User: The target is a tellurite resistance methyltransferase TehB-like domain-containing protein from Gammaproteobacteria.

Target sequence: MSISNLNKIIEAEGLKNIITDVVDLNALQIEGEYDFILSTVVMMFLERNTIPGLIADMQRCTKAGGYNLIVAAMDTKDFPCTVGFPFAFVEGELRNYYAGWELIKYNEDVGELHKTDEQGNRIKLRFATMLARKI

Starting nanobody sequence: QVQLQESGGGLVQSGGSLRLSCAASRNISRLGKVGWYRQAPGNQRELVASIAGRNYIKYVDSVKGRFTISRDIAENTVYLQMNSLNPEDTAVYYCKGTKITPYGEDDYWGKGTQVTVSS

The two are predicted to dock like this:
């Protein structure tokens, strides 16, 4: 998804981002009601224990007909996460959190990090990418 | 900040076993990668074993089949079970944790524990 398209959605919906300092986000609880909540390239820096509550808060604070957008690193059998992210989704985990939502976009496609391995090759891993609409 | 403390080193005869422990001062799951390194006199510090993510484990060839790394999140501890020790395993063993943040990579090192294998 392009940054330009995301910015258009943010401006049109008048949405607020919920991203704060990673340390504060591990303790953060979301309040209010929003048309659109996003978390892009943030969750992998949080503790695994934080994720269920954060997603529950995102879902609760989204208005009916509203959206959640999540992009985060994965740790899968074919592309294990060999770097020190505190958290990474496993296969299908993000989809399962949103089983009752309309999945407008969902994939677990292979991406690359800037970080390289010992041979100088960019590290490859899957990313869970989801745009979901609350029914 | 995470602080790491190694224990379980000591003197053991060739063929013996030791179990090293690396205790973390905070929830060890905050470290996405934890591993054991060792340094013998006159050598550079080398990787021995590491565990990342849920179950990505790596060993240096010289210890495969003899050493086993494991992690106990409830006890905030990473272990290195060392079997069939030989004098070449003599070194100071260090625990290392790595956490990737939005600002870069944070590495945390323990103070080390001596392992001495007599012939």
């Amino acid at each position: 998804m392009s940054i330009s398209n995301l910015n258009k959605i943010i401006e049109a919906e008048g949405l607020k981002n919920i991203i704060t300092d990673v340390v504060d986000l591990n303790a953060l609880q979301i309040e209010g009601e929003y048309d659109f909540i996003l978390s892009t390239v943030v969750m992998m820096f949080l503790e695994r224990n934080t994720i269920p509550g954060l997603i529950a808060d995102m879902q609760r604070c989204t208005k009916a007909g509203g959206y959640n957008l999540i992009v985060a690193a994965m740790d899968t059998k074919d592309f294990p996460c060999t770097v020190g992210f505190p958290f990474a989704f496993v296969e299908g985990e993000l989809r399962n959190y949103y089983a009752g939502w309309e999945l407008i976009k969902y994939n677990e496609d292979v991406g690359e990090l800037h970080k390289t391995d010992e041979q100088g090759n960019r590290i490859k891993l899957r990313f869970a990418t989801m745009l979901a609409r609350k029914i | 900040q995470v602080q790491l403390q190694e224990s379980g080193g000591g003197l053991v005869q060739s063929g013996g076993s030791l179990r090293l422990s690396c205790a973390a001062s905070r929830n060890i799951s905050r470290l996405g990668k934890v591993g054991w390194y060792r340094q013998a006199p006159g050598n550079q510090r080398e990787l021995v074993a590491s565990i990342a993510g849920r179950n990505y484990i790596k060993y240096v060839d010289s210890v495969k089949g003899r050493f086993t790394i494991s992690r106990d999140i409830a006890e905030n501890t990473v272990y290195l079970q060392m079997n069939s020790l030989n004098p070449e395993d003599t070194a100071v063993y260090y625990c290392k944790g790595t956490k990737i943040t939005p600002y870069g990579e944070d590495d945390y090192w323990g103070k080390g524990t001596q392992v001495t294998v007599s012939s």

All structures here are modeled, so every effect on binding is a prediction rather than a measurement.

Numbering each chain sequentially, binder Thr98 in CDR3 only grazes target Gly84. Is T98E an upgrade over the starting design?

Model: Yes, it's a predicted upgrade, and it becomes the working design. Glu98 still only grazes target Gly84, so the contacts don't explain the gain.

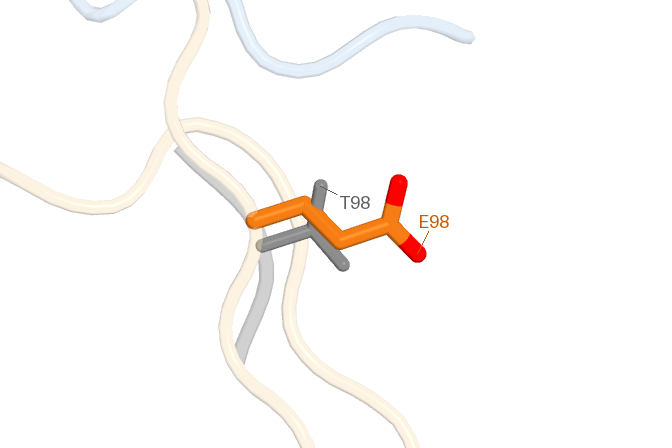
T98E, with the old side chain gray and the new one orange; target residues, blue in the close-ups, are too distant to appear here. The close-ups each come from a single predicted structure, whose polar contacts are dashed; some don't hold up in repeat predictions, and the text doesn't count them.

User: Binder Arg30 forms a salt bridge with target Glu47. Binder Ile100 rests against target Phe45, Val83, Gly84 and Phe85, hydrogen-bonding backbone to backbone with Gly84. Are R30S and I100E likely to make the binder stickier?

Model: Yes, it's predicted to be stickier, and both carry forward. Ser30 still touches target Glu47, whose salt bridge passes to binder Arg26. Glu100 loses target Phe45 but keeps the other contacts and pairs with target Lys115. That added charge pair may help, though neither substitution is tested alone.

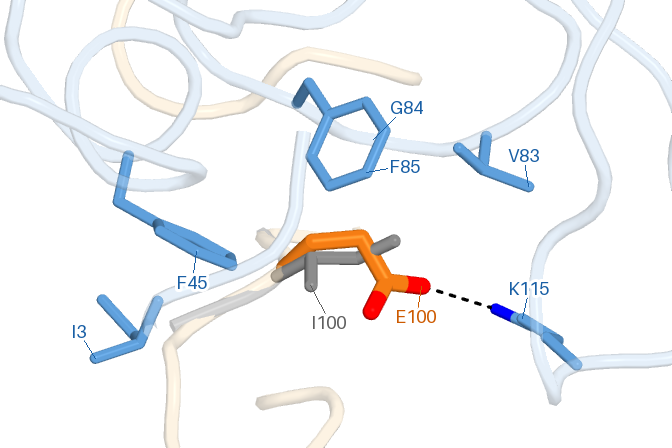
I100E beside target Phe45, Val83, Gly84, Phe85 and Lys115.

User: Binder Lys33 hydrogen-bonds to the backbone of target Thr82. Binder Arg54 contacts target Asp75 and Val90, Tyr56 lies against target Pro80 and Thr82, and Pro102 meets target Phe45. What do K33L, R54H, Y56R and P102A do to binding?

Model: They greatly weaken predicted binding and are dropped. His54 gains target Arg48 and Arg56 pairs with target Asp75, but target Thr82 loses its hydrogen bond and its packing with binder positions 52 and 56. Loosening the hold on that loop may outweigh the gains.

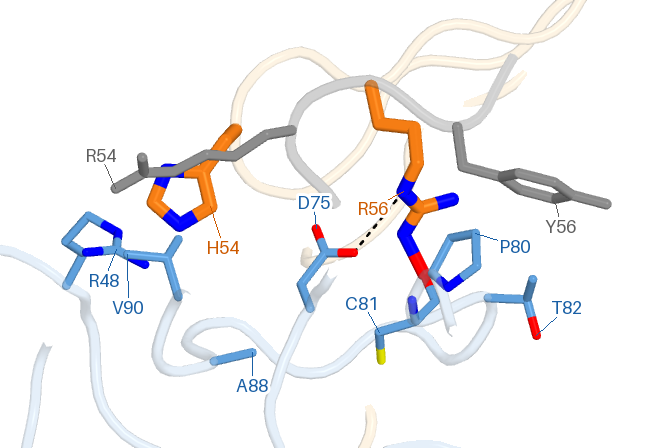
Y56R and R54H near target Arg48, Asp75, Pro80, Thr82 and Val90.

User: Binder Lys99 leans on target Pro86. Claim: the K99R variant binds better than the working design. Agree or disagree?

Model: Disagree; it's predicted to be about equal, so Lys99 stays. Arginine, also long and positive, keeps the contact with target Pro86. Binder Arg26 loses its salt bridge at no evident cost.

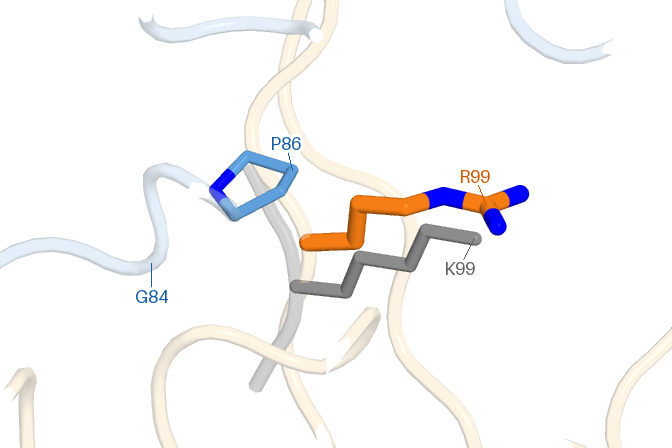
K99R beside target Gly84 and Pro86.

User: Binder Lys33 and Ala52 contact target Thr82, Arg54 meets target Asp75 and Val90, and Glu100 holds target Val83 through Phe85 and Lys115. Do K33N, A52D, R54K and E100M render the binder less effective?

Model: Yes, far less effective in the prediction, so none is kept. The binder has no reliable modeled placement, leaving its new contacts unknown. Disturbing several anchors at once is a plausible cause.

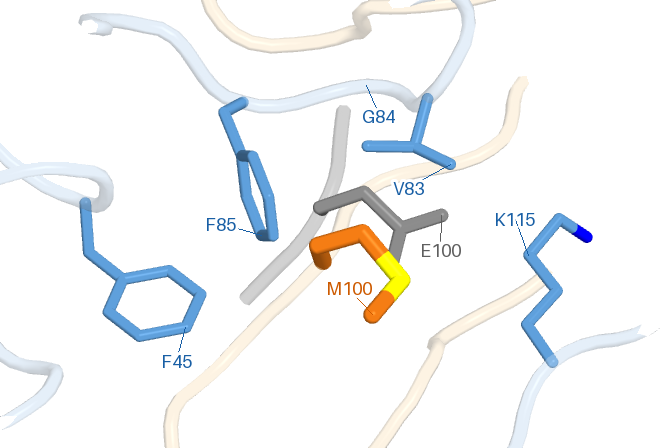
E100M with target Phe45, Val83, Gly84, Phe85 and Lys115.

User: Binder Tyr56 in CDR2 lies against target Pro80 and Thr82. Is Y56F an upgrade?

Model: No, it's a predicted sideways move, and Tyr56 stays. Phenylalanine makes the same contacts, suggesting that the ring does the packing and the hydroxyl adds little.

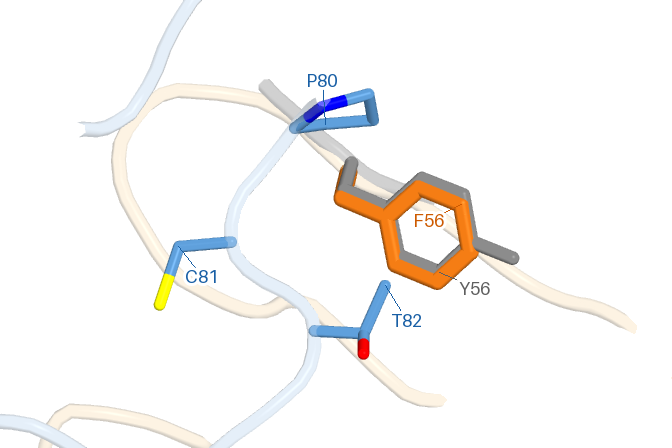
Y56F against target Pro80, Cys81 and Thr82.

User: Binder Arg26 in CDR1 pairs with target Glu47. Is R26K likely to make the binder stickier?

Model: No, binding is expected to be about unchanged, and Arg26 stays. Lys26 finds no lasting partner on the target, so this salt bridge seems dispensable.

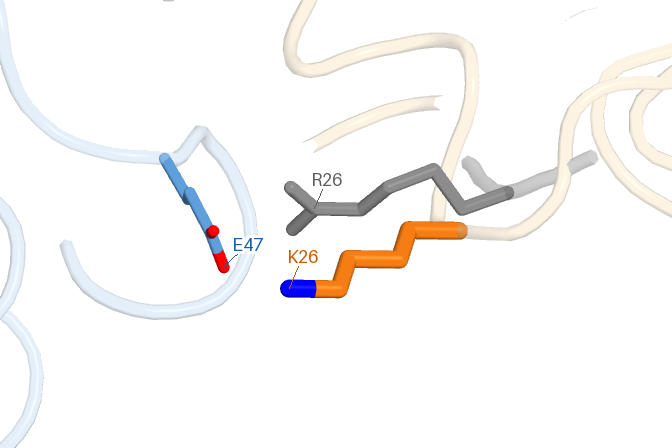
R26K near target Glu47.

User: Binder Gly53 brushes target Asp75 and Cys81, and Tyr56 covers target Pro80 and Thr82. Binder Lys58 and Glu105 pair with target Glu118 and Lys115, respectively. What do G53S, Y56W, K58R and E105Y do to binding?

Model: They weaken predicted binding and are set aside. Ser53 hydrogen-bonds to target Asp75 and Trp56 keeps the ring contacts, but Arg58 and Tyr105 have no stable partners. Binder Arg54 also loses its hydrogen bond to target Asp75. The lost polar contacts may be responsible, though no substitution can be singled out.

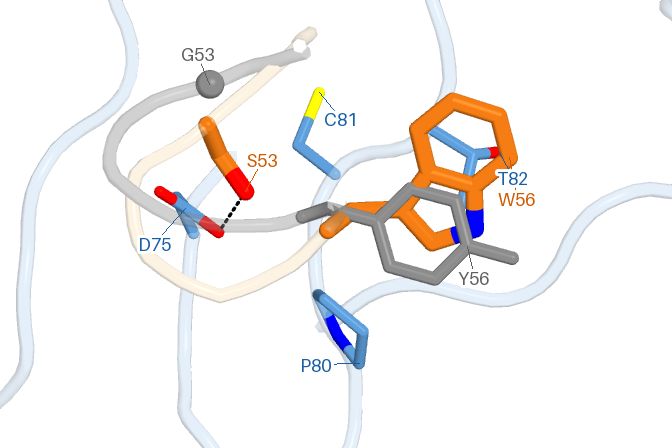
Y56W and G53S near target Asp75, Pro80, Cys81 and Thr82.

User: Binder Arg54 touches target Val90 and hydrogen-bonds through its own backbone to target Asp75. Claim: R54N makes a better binder. Agree or disagree?

Model: Disagree; it's predicted to bind worse, so Arg54 stays. Asn54 keeps the backbone bond but no longer reaches target Val90. Losing that packing, with nothing gained in return, probably accounts for the drop.

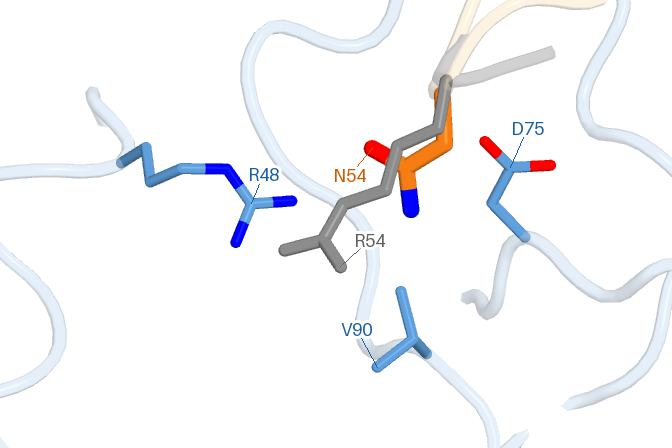
R54N near target Arg48, Asp75 and Val90.

User: That same Arg54 neighbors binder Gly53, which skims target Asp75 and Cys81. Do G53S and R54E render the binder less effective?

Model: No; it's modeled as about equally effective, and the working design stands. Glu54 loses target Val90 and hardly meets Asp75. However, Ser53 hydrogen-bonds to target Asp75 and the Cys81 backbone, and binder Asn55 also bonds to Asp75. These additions may offset the loss of arginine.

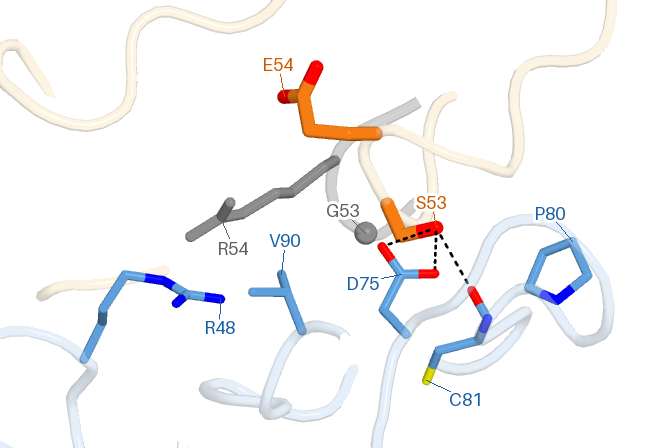
G53S and R54E near target Asp75, Cys81 and Val90.

User: Binder Ser29 grazes target Pro86, while Glu100 holds target Val83 through Phe85 and pairs with target Lys115. Is S29F with E100L an upgrade?

Model: No, it's a predicted downgrade, and neither is kept. Phe29 gains no real packing. Leu100 preserves the loop contacts but cannot form a salt bridge, and binder Arg26 loses its bridge too. This fits a useful role for negative charge at position 100, although Phe29 may share the blame.

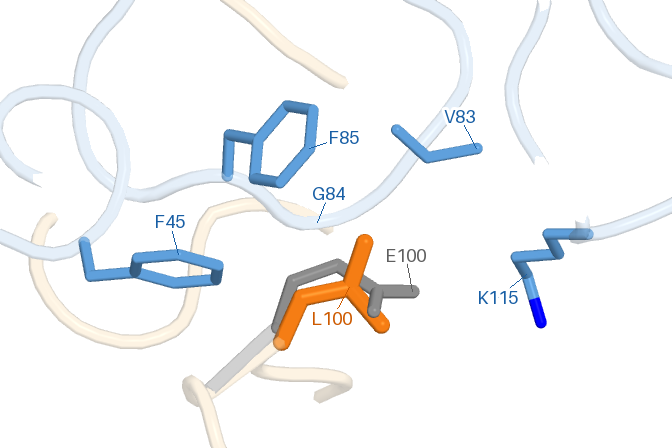
E100L beside target Val83, Gly84, Phe85 and Lys115.

User: Binder Gly32 in CDR1 lightly contacts target Val83, Gly84 and Phe85. What does G32I do to binding?

Model: It sharply weakens predicted binding, so Gly32 stays. Ile32 presses against target Gly84 and Phe85, and binder Arg26 loses its salt bridge. A branched side chain probably crowds a spot where glycine lets the target loop come close.

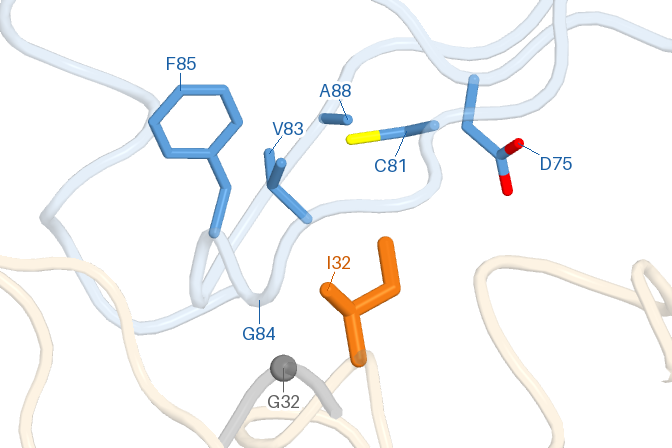
G32I near target Val83, Gly84 and Phe85.

User: Binder Ser29 brushes target Pro86, Lys99 rests on that proline, Val34 has no consistent target contact, and Glu105 pairs with target Lys115. Claim: S29R, V34M, K99R and E105Q make a better binder. Agree or disagree?

Model: Agree, it's predicted to bind better and becomes the working design. Arg29 reaches target Val23, Arg99 adds a salt bridge to target Glu47 as binder Arg26 lets go, and Gln105 hydrogen-bonds to target Lys115. Met34 makes no lasting contact. Binder Ser30 also gains a hydrogen bond to target Glu47, and Arg54 a salt bridge to target Asp75. Better pairing with these acids may explain the gain, but K99R alone makes little difference, so the credit belongs to the combination.

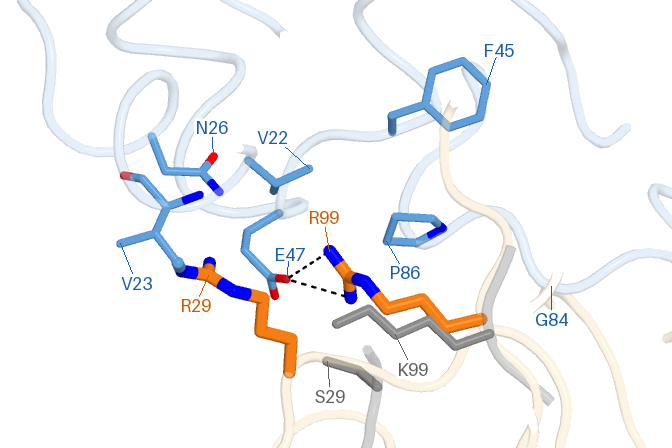
K99R and S29R near target Val23, Glu47 and Pro86.

User: Binder Gly32 skims target Val83 through Phe85, which Glu100 holds along with target Lys115. Binder Thr101 grazes target Phe45, and Pro102 sits against it. Do G32Q, E100L, T101F and P102Y render the binder less effective?

Model: Yes, it's predicted to be far less effective, and all are dropped. No dependable bound arrangement emerges, so new contacts can't be assigned. Crowding at binder position 32 and lost charge at 100 would fit earlier designs, but the new rings could also interfere.

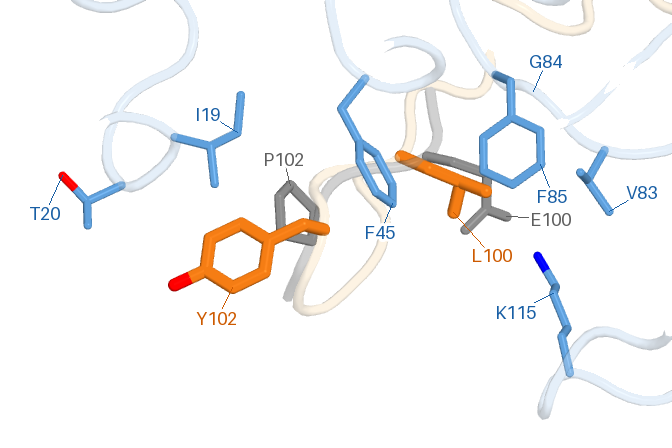
E100L and P102Y laid onto the earlier design's pose, near target Thr20, Phe45, Phe85 and Lys115.

User: Binder Arg29 touches target Val23, and Lys33 bonds to the backbone of target Thr82. Is R29L with K33L an upgrade?

Model: No, it's a predicted downgrade, so the working design stands. Leu29 only brushes target Pro86, while Leu33 trades the hydrogen bond for packing against target Val83. Binder Ala52 loses target Thr82 and Arg54 its bridge to target Asp75. Gains elsewhere, including a bond from binder Tyr103 to the backbone of target Thr20, apparently fail to compensate.

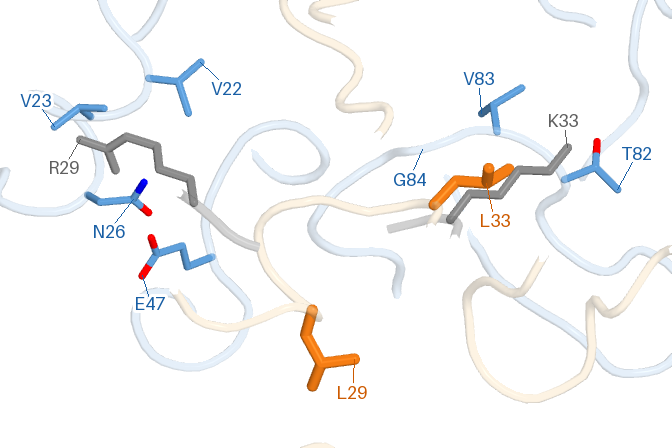
K33L and R29L near target Val23, Thr82 and Val83.

User: Binder Ser30 hydrogen-bonds to target Glu47. Is S30N likely to make the binder stickier?

Model: No, it's expected to be less sticky, and Ser30 stays. Asn30 bonds to target Glu47 through its own backbone instead, and binder Arg29 now touches that acid too. Serine's small hydroxyl probably fits the carboxylate better than the longer amide does.

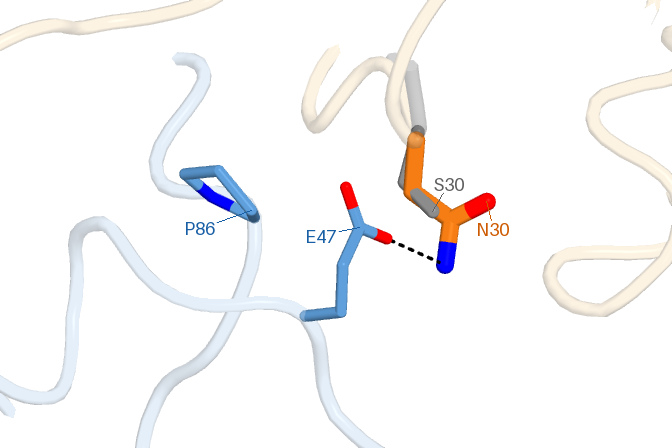
S30N beside target Glu47 and Pro86.

User: Which design is best overall?

Model: The one carrying S29R, R30S, V34M, T98E, K99R, E100 from I100E, and E105Q. It is predicted to bind far better than the start, with a confidently modeled interface.

Final sequence: QVQLQESGGGLVQSGGSLRLSCAASRNIRSLGKMGWYRQAPGNQRELVASIAGRNYIKYVDSVKGRFTISRDIAENTVYLQMNSLNPEDTAVYYCKGERETPYGQDDYWGKGTQVTVSS

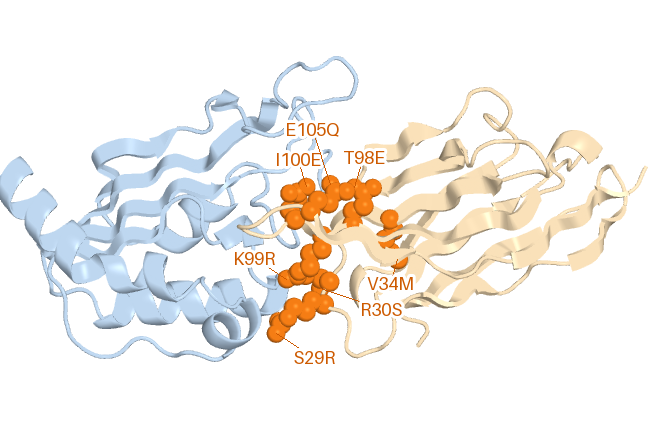
The final complex, with the target pale blue, the binder pale orange and side chains that differ from the start as orange spheres.

User: What does this target want from a binder?

Model: The predictions favor a close fit along the target loop from Pro80 to Pro86, with complementary charges around it. On the binder, that means glycine at 32, lysine at 33 bonding to the target backbone, alanine at 52 against target Thr82, and a tyrosine or phenylalanine ring at 56. Binder Glu100 both holds the loop and pairs with target Lys115.

Around that core, the favored design offers Ser30 and Arg99 to target Glu47, and Arg54 to target Asp75, Val90 and Glu91. Binder Arg29 and Pro102 cover target Val23 and Phe45, respectively, while polar Gln105 meets target Lys115. Binder Glu98 is favored too, for unclear reasons.

The predictions argue against bulk at 32 and asparagine at 30 or 54. Less certainly, because the evidence comes from combined substitutions, they also disfavor hydrophobic replacements for Lys33 or Glu100.